# A minibinder against a Bacillota immunity protein 30 domain

The target was an immunity protein 30 domain-containing protein from Bacillota, and the sequence used may be just one domain of it. Its binding site was mostly helical, mixing charged side chains with aromatic and aliphatic ones.

Target sequence: MEEYEYLENLNSEELAKIIDQMLDFEETTKALMILEEKDSQKALELGKDIIKNNKGDDYLQATVWNVFFFDNQKDMIDVIDKRKEEIGKILLDEIIIDLTKNKVAISKDFLEKLRRTYAAIDNKMNMRCKYEEFLEYGENEK

Starting 64-residue minibinder: MTEEEMEEALEEGEEYLASGRYSEAAEILIELIDELRNDGGSDPKFRKAVANYHLARAREDLQQ

Folding the sequences together gives this model.
């Protein structure tokens, strides 16, 4: 709030540096959202890098996914599809919610990647996605 | 929800978060998130609500 008001006075390069340093969750996410308003392409580039390279924690990655997914669906799906490292529980939950709600067409290979990731999660407590609904949608859209 | 109701919910969630009342922040923010997701996720309020929700959940986990 007031604690992070200084971010509004920073230029795009200064904001990008804070995002790259990733020292604090709240500072990083606020800097990314401000940068998105000032230079949306640079913000998207940094957001994709965070998810592609498994930067930060699972909560940060889930936040970044939701900041960019609605306006950049193909880019964000491609980043997840090409990511080799396992997708965390919190990020996966948001991915499935968003794909289901937006009825996004996905490939068979991508659907299978998400199935394997979901099956690998040991403790599914507190996940909010409607996984069975997602499977019905994904399979029927082919 | 009206625009004013959404702004009030976002402000209330921020106040809970600032007060360390993370479960309460998460509860009010998740309702706002679900509402805004139905209207399209590009609304700035959606992004703020999502960021604050995940921050609340992350801080709650640290308390455990």
């Amino acid at each position: 709030m007031e604690e992070y008001e200084y971010l509004e006075n920073l230029n795009s390069e200064e904001l990008a540096k804070i995002i790259d340093q990733m020292l604090d969750f709240e500072e990083t996410t606020k800097a990314l959202m401000i940068l998105e308003e000032k230079d949306s392409q640079k913000a998207l580039e940094l957001g994709k890098d965070i998810i592609k390279n498994n930067k930060g924690d699972d909560y940060l990655q889930a936040t970044v996914w939701n900041v960019f997914f609605f306006d950049n669906q193909k880019d964000m799906i491609d980043v997840i599809d090409k990511r080799k490292e396992e997708i965390g529980k919190i990020l996966l939950d948001e991915i499935i919610i968003d794909l289901t709600k937006n009825k996004v067409a996905i490939s068979k290979d991508f659907l299978e990647k998400l199935r394997r990731t979901y099956a690998a999660i040991d403790n599914k407590m507190n996940m909010r996605c409607k996984y069975e609904e997602f499977l019905e949608y994904g399979e029927n859209e082919k | 929800m009206t625009e004013e109701e959404m702004e009030e919910a976002l402000e209330e969630g921020e106040e809970y978060l600032a007060s360390g009342r993370y479960s309460e922040a998460a509860e009010i923010l998740i309702e706002l998130i679900d509402e805004l997701r139905n209207d399209g996720g590009s609304d700035p309020k959606f992004r703020k609500a999502v960021a604050n929700y995940h921050l609340a959940r992350a801080r709650e986990d640290l308390q455990q």

The binder met the site with helix 2, helix 3 and the loop between them. Each variant was built on the running best and compared with it. All structures were modelled and all effects on binding predicted, with nothing measured.

## Helix 2, the loop and early helix 3

With Phe46 to Met in helix 3, the binder was predicted to fall far short of the starting design. The phenyl ring had rested against target Asn66, whereas methionine lay against target Phe70. A flexible chain may have been a poor replacement for a broad, rigid ring.

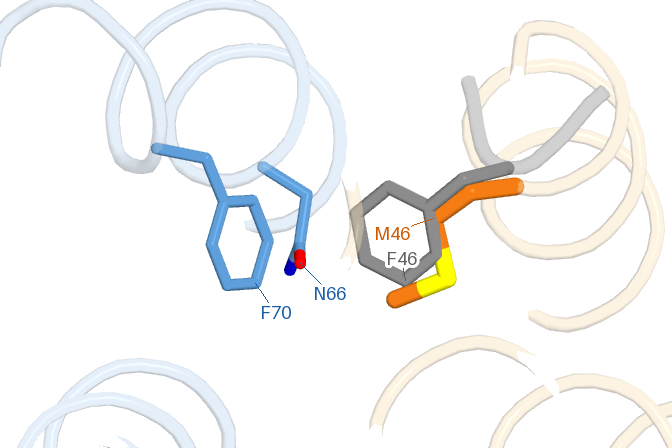
Phe46 to Met near target Asn66 and Phe70, with the old side chain gray, the new one orange and target residues blue. In every panel, a dashed line is a polar contact in that particular model; a bond that most other predictions lack is treated as absent in the text.

Following Asn38 to Val in the loop, the binder was expected to bind about as strongly as before, and the substitution was not kept. Valine gave up a hydrogen bond to target Lys101 and only grazed target Phe70 and Asn102. A new hydrogen bond from binder Ser42 to target Asp71 may have compensated.

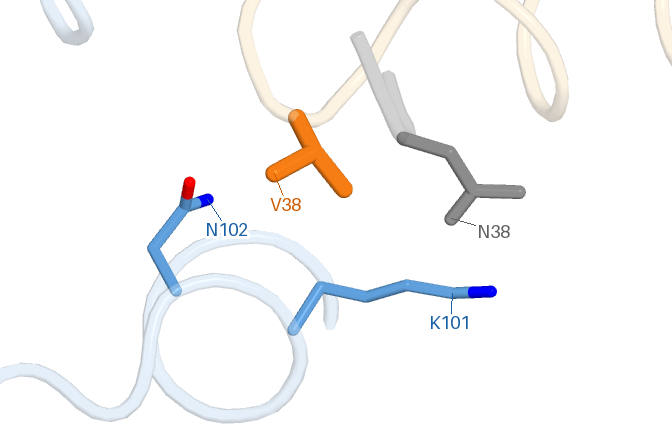
Asn38 to Val near target Lys101 and Asn102.

Asp34 to Glu in helix 2 improved predicted engagement of the target and became the running best. Aspartate had formed a salt bridge with target Arg128. Glutamate kept it and also reached target Lys101, so the extra methylene probably suited this basic patch. Binder Asn38 lost its bond to that lysine, while binder His54 gained a hydrogen bond to target Asn66.

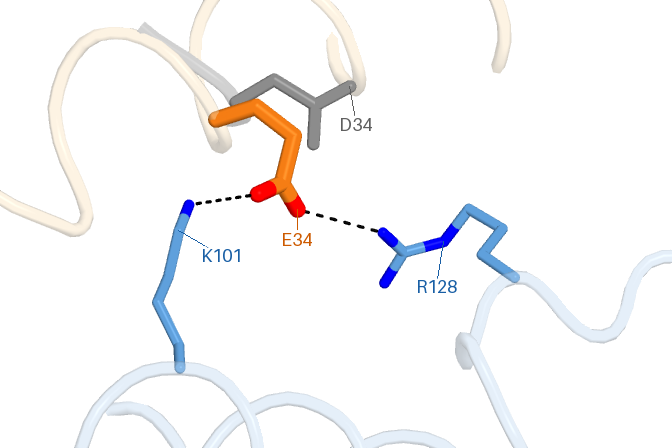
Asp34 to Glu near target Lys101 and Arg128.

After Gly40 to Ile in the loop and Val50 to Leu in helix 3, the modelled interface was plausibly much less stable. Isoleucine settled against target Phe70, which glycine had only brushed. Leucine stayed on target Asn66 and reached target Glu94, but binder His54 lost its bond to Asn66. Either a stiffer loop or crowding in the helix could have been responsible.

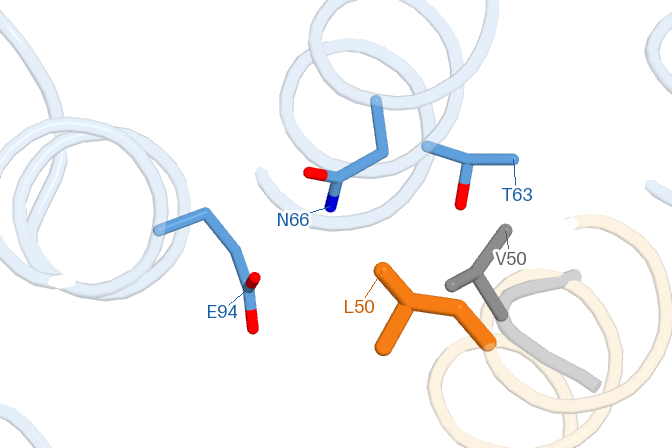
Val50 to Leu near target Thr63, Asn66 and Glu94.

## Helix 3 and helix 1

Carrying Leu55 to Ile in helix 3, the binder was predicted to bind better, and this became the running best. Leucine had lain against target Phe25 and Glu26, while isoleucine contacted target Glu26 and Lys30. Binder Asn52 gained a hydrogen bond to that lysine, and binder Arg47 switched its salt bridge from target Glu36 to Glu37. The different branching may have seated the helix more snugly.

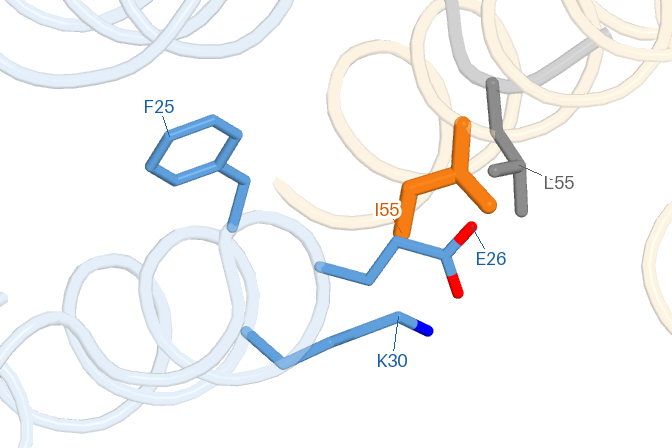
Leu55 to Ile near target Phe25, Glu26 and Lys30.

The variant with Ser19 to Glu in helix 1 underperformed the running best by a wide predicted margin. Neither residue touched the target consistently, so direct contacts did not explain the result. Elsewhere, binder Asn52 lost its bond to target Lys30, and binder Arg59 its salt bridge with target Glu3.

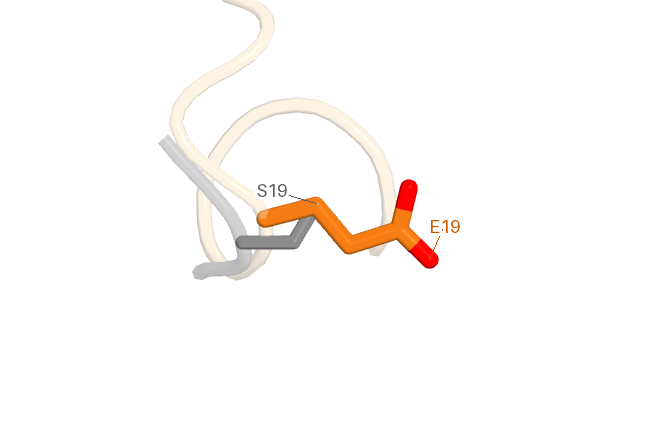
Ser19 to Glu, with no target residue close enough to be drawn.

Following Leu17 to Ile in helix 1 and Glu60 to Tyr in helix 3, the binder was expected to bind more strongly, and both were carried forward. Neither original residue had steady target contact. Ile17 only skimmed target Glu3 and Tyr60 stayed clear, although binder Asn38 gained a hydrogen bond to target Asn102. The benefit may have been indirect and could not be assigned to either substitution.

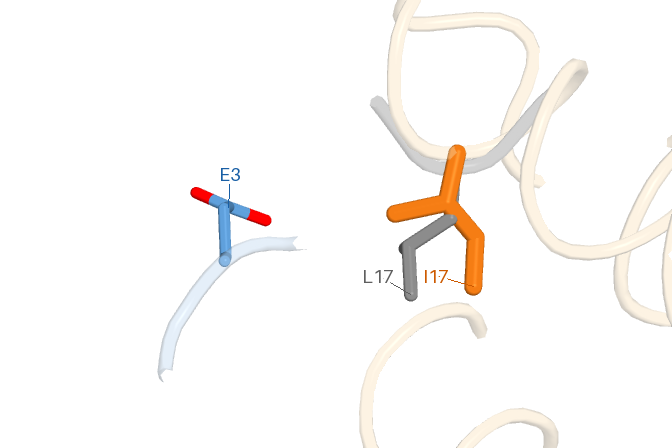
Leu17 to Ile near target Glu3.

## The length of helix 3 and its neighbours

Phe46 to Gln brought a large loss in predicted engagement. Glutamine hardly reached target Asn66, the binder shifted on the target, and binder Glu34 lost its salt bridge with target Arg128. Together with the methionine result, this suggested that the ring helped hold the binder in place.

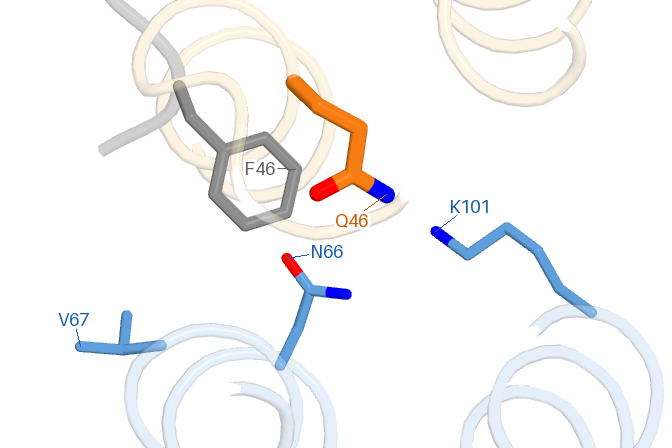
Phe46 to Gln near target Asn66, Val67 and Lys101.

With Asn52 to Glu and His54 to Gln, both in helix 3, the modelled interface was plausibly far less stable. Glu52 lost the bond to target Lys30 despite its complementary charge. Histidine had nestled among target Tyr59, Ala62, Thr63 and Glu94 while hydrogen bonding to target Asn66, but glutamine contacted only target Phe25 and Tyr59. Either loss could have mattered.

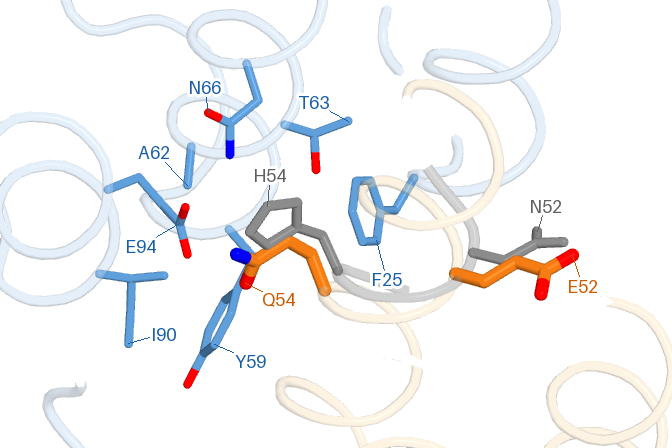
His54 to Gln and Asn52 to Glu, with target residues including Phe25, Tyr59, Thr63 and Asn66.

Carrying Asp61 to Asn late in helix 3, the binder was predicted to bind much like the running best, which stayed in place. Aspartate had leaned on target Tyr59 and hydrogen bonded to it, whereas asparagine made only glancing contact. Binder Glu34 regained a salt bridge with target Lys101, perhaps offsetting the loss.

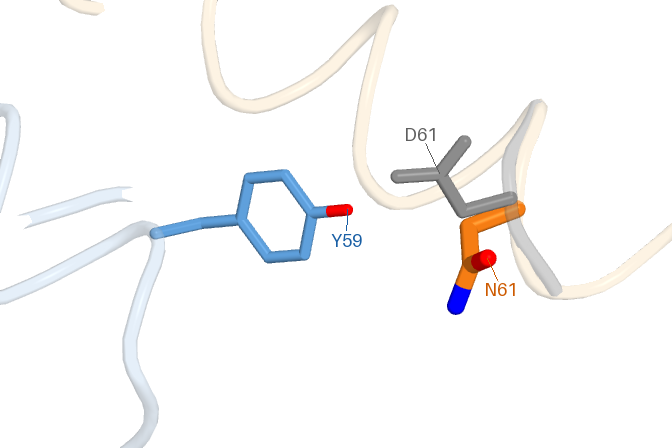
Asp61 to Asn near target Tyr59.

Combining Ile30 to Glu in helix 2 with His54 to Asn left the binder far behind the running best in the predictions. Glu30 preserved the packing against target Arg128 and added a salt bridge to it. Asn54 traded all of histidine's contacts for a hydrogen bond to target Thr63. The smaller amide probably underfilled that pocket, though its effect was not isolated.

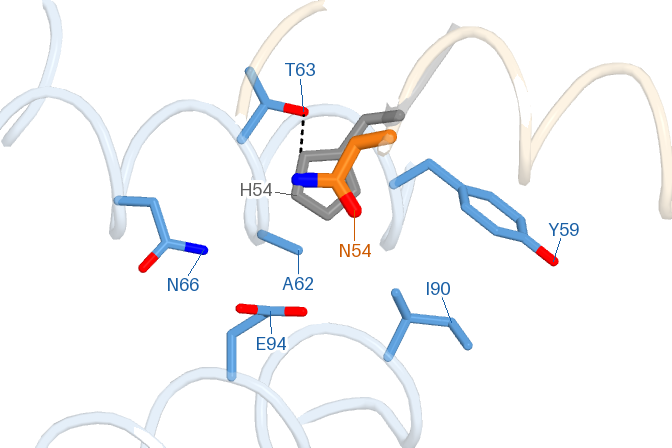
His54 to Asn, with target residues including Tyr59, Ala62, Thr63, Asn66 and Glu94.

Following Asn38 to Gln and Arg47 to His, the binder was expected to bind more weakly. Gln38 lost the loop's contacts with target Phe70 and Asn102. In helix 3, arginine had stretched across target Met33, Glu36 and Val67, bonding to the Met33 backbone and forming a salt bridge with target Glu37. Histidine hydrogen bonded to Glu36 and still touched Val67, but lost Met33 and Glu37. Its shorter, mostly neutral side chain may have suited this acidic patch less, although Gln38 could also have contributed.

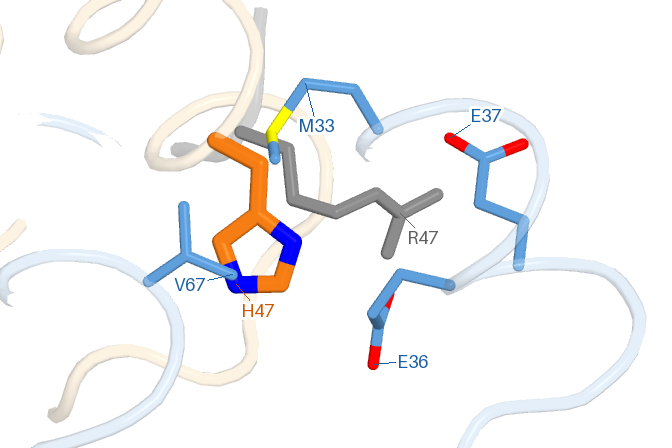
Arg47 to His near target Met33, Glu36, Glu37 and Val67.

## Helix 3 opposite target Glu26 and Tyr59

The predicted outcome of Arg59 to Gln, late in helix 3, was a large loss of engagement. Arginine had formed salt bridges with target Glu3 and Glu26, while the shorter, neutral glutamine made no lasting contact. Losing the charge pairing was the likely cause.

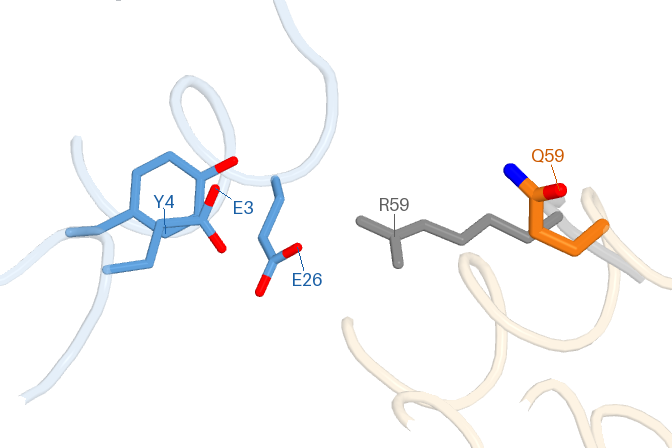
Arg59 to Gln near target Glu3, Tyr4 and Glu26.

After Arg59 to Tyr, the modelled interface was plausibly much less stable. Tyrosine lay against target Glu26 and hydrogen bonded to it, but could form no salt bridge. Taken with glutamine, it suggested that polarity and bulk could not replace a positive charge here.

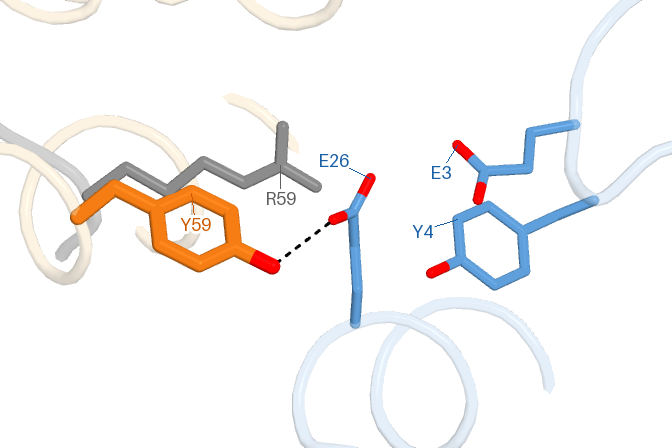
Arg59 to Tyr near target Glu3, Tyr4 and Glu26.

Carrying Ile55 to Val, the binder was predicted to bind far worse than the running best. Valine touched target Phe25 and Glu26, as leucine had, and lost target Lys30. Branching near the backbone was apparently not enough, and only isoleucine seemed to combine that shape with sufficient reach.

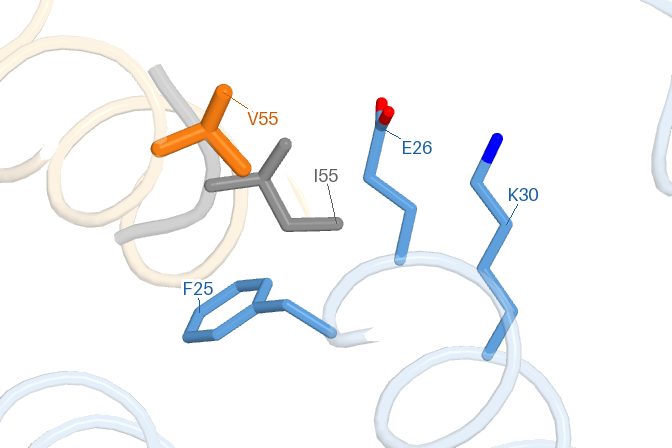
Ile55 to Val near target Phe25, Glu26 and Lys30.

The variant with Val50 to Met and Ala58 to Glu was computed to underperform the running best badly. Methionine kept target Asn66 but exchanged target Thr63 for Glu94. Glu58 retained alanine's contact with target Tyr59 and added target Phe25, but brought its negative charge close to target Asp57. Crowding, repulsion or both may have been at work.

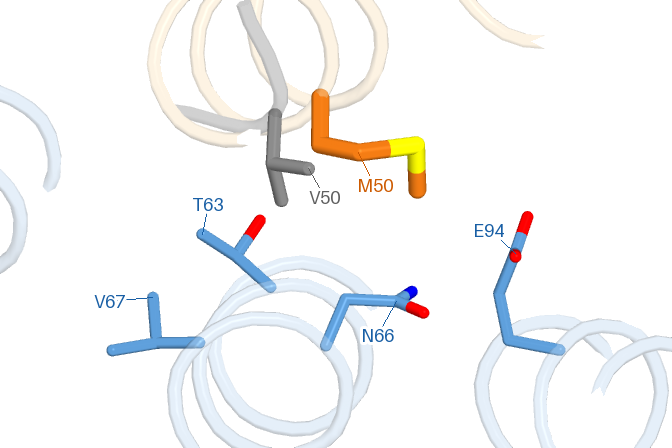
Val50 to Met near target Thr63, Asn66, Val67 and Glu94.

## What the predictions favored

The best design overall carried Leu17 to Ile, Asp34 to Glu, Leu55 to Ile and Glu60 to Tyr. It was predicted to bind far better than the start, with a confidently modelled interface.

Final sequence: MTEEEMEEALEEGEEYIASGRYSEAAEILIELIEELRNDGGSDPKFRKAVANYHIARARYDLQQ

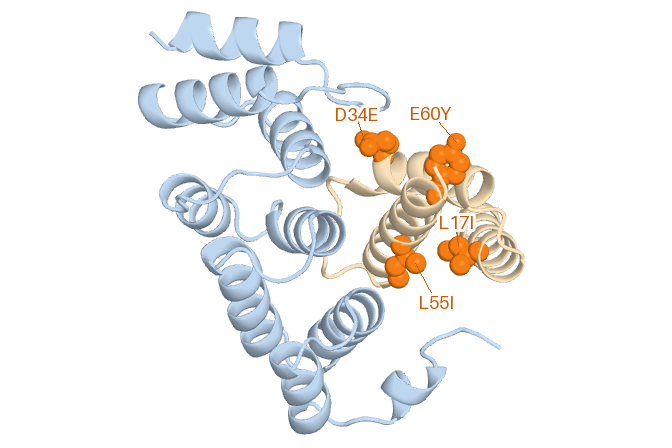
The final complex, with the target pale blue, the binder pale orange and side chains that differ from the start as orange spheres.

The predictions favored an interface carried mainly by binder helix 3, with an aromatic ring at position 46 against target Asn66, isoleucine at 55 against target Glu26 and Lys30, and a positive arginine at 59 for target Glu3 and Glu26. In helix 2, they preferred glutamate to aspartate at 34, facing target Arg128. Binder Arg37 paired with target Glu94 and Asp98 but was never varied.

Evidence from paired substitutions was less certain. It supported a long, basic Arg47 beside target Glu37, a compact Val50, a hydrogen-bonding Asn52, the His54 ring in its pocket and a small Ala58. Binder positions 38 and 61 tolerated valine and asparagine, respectively.

The predictions argued against flexible chains at binder position 46, neutral residues at 59, a shorter side chain at 55 and, more tentatively, extra bulk at 40 or 50. Glutamate at 19 was also disfavored, even though that position lay away from the target.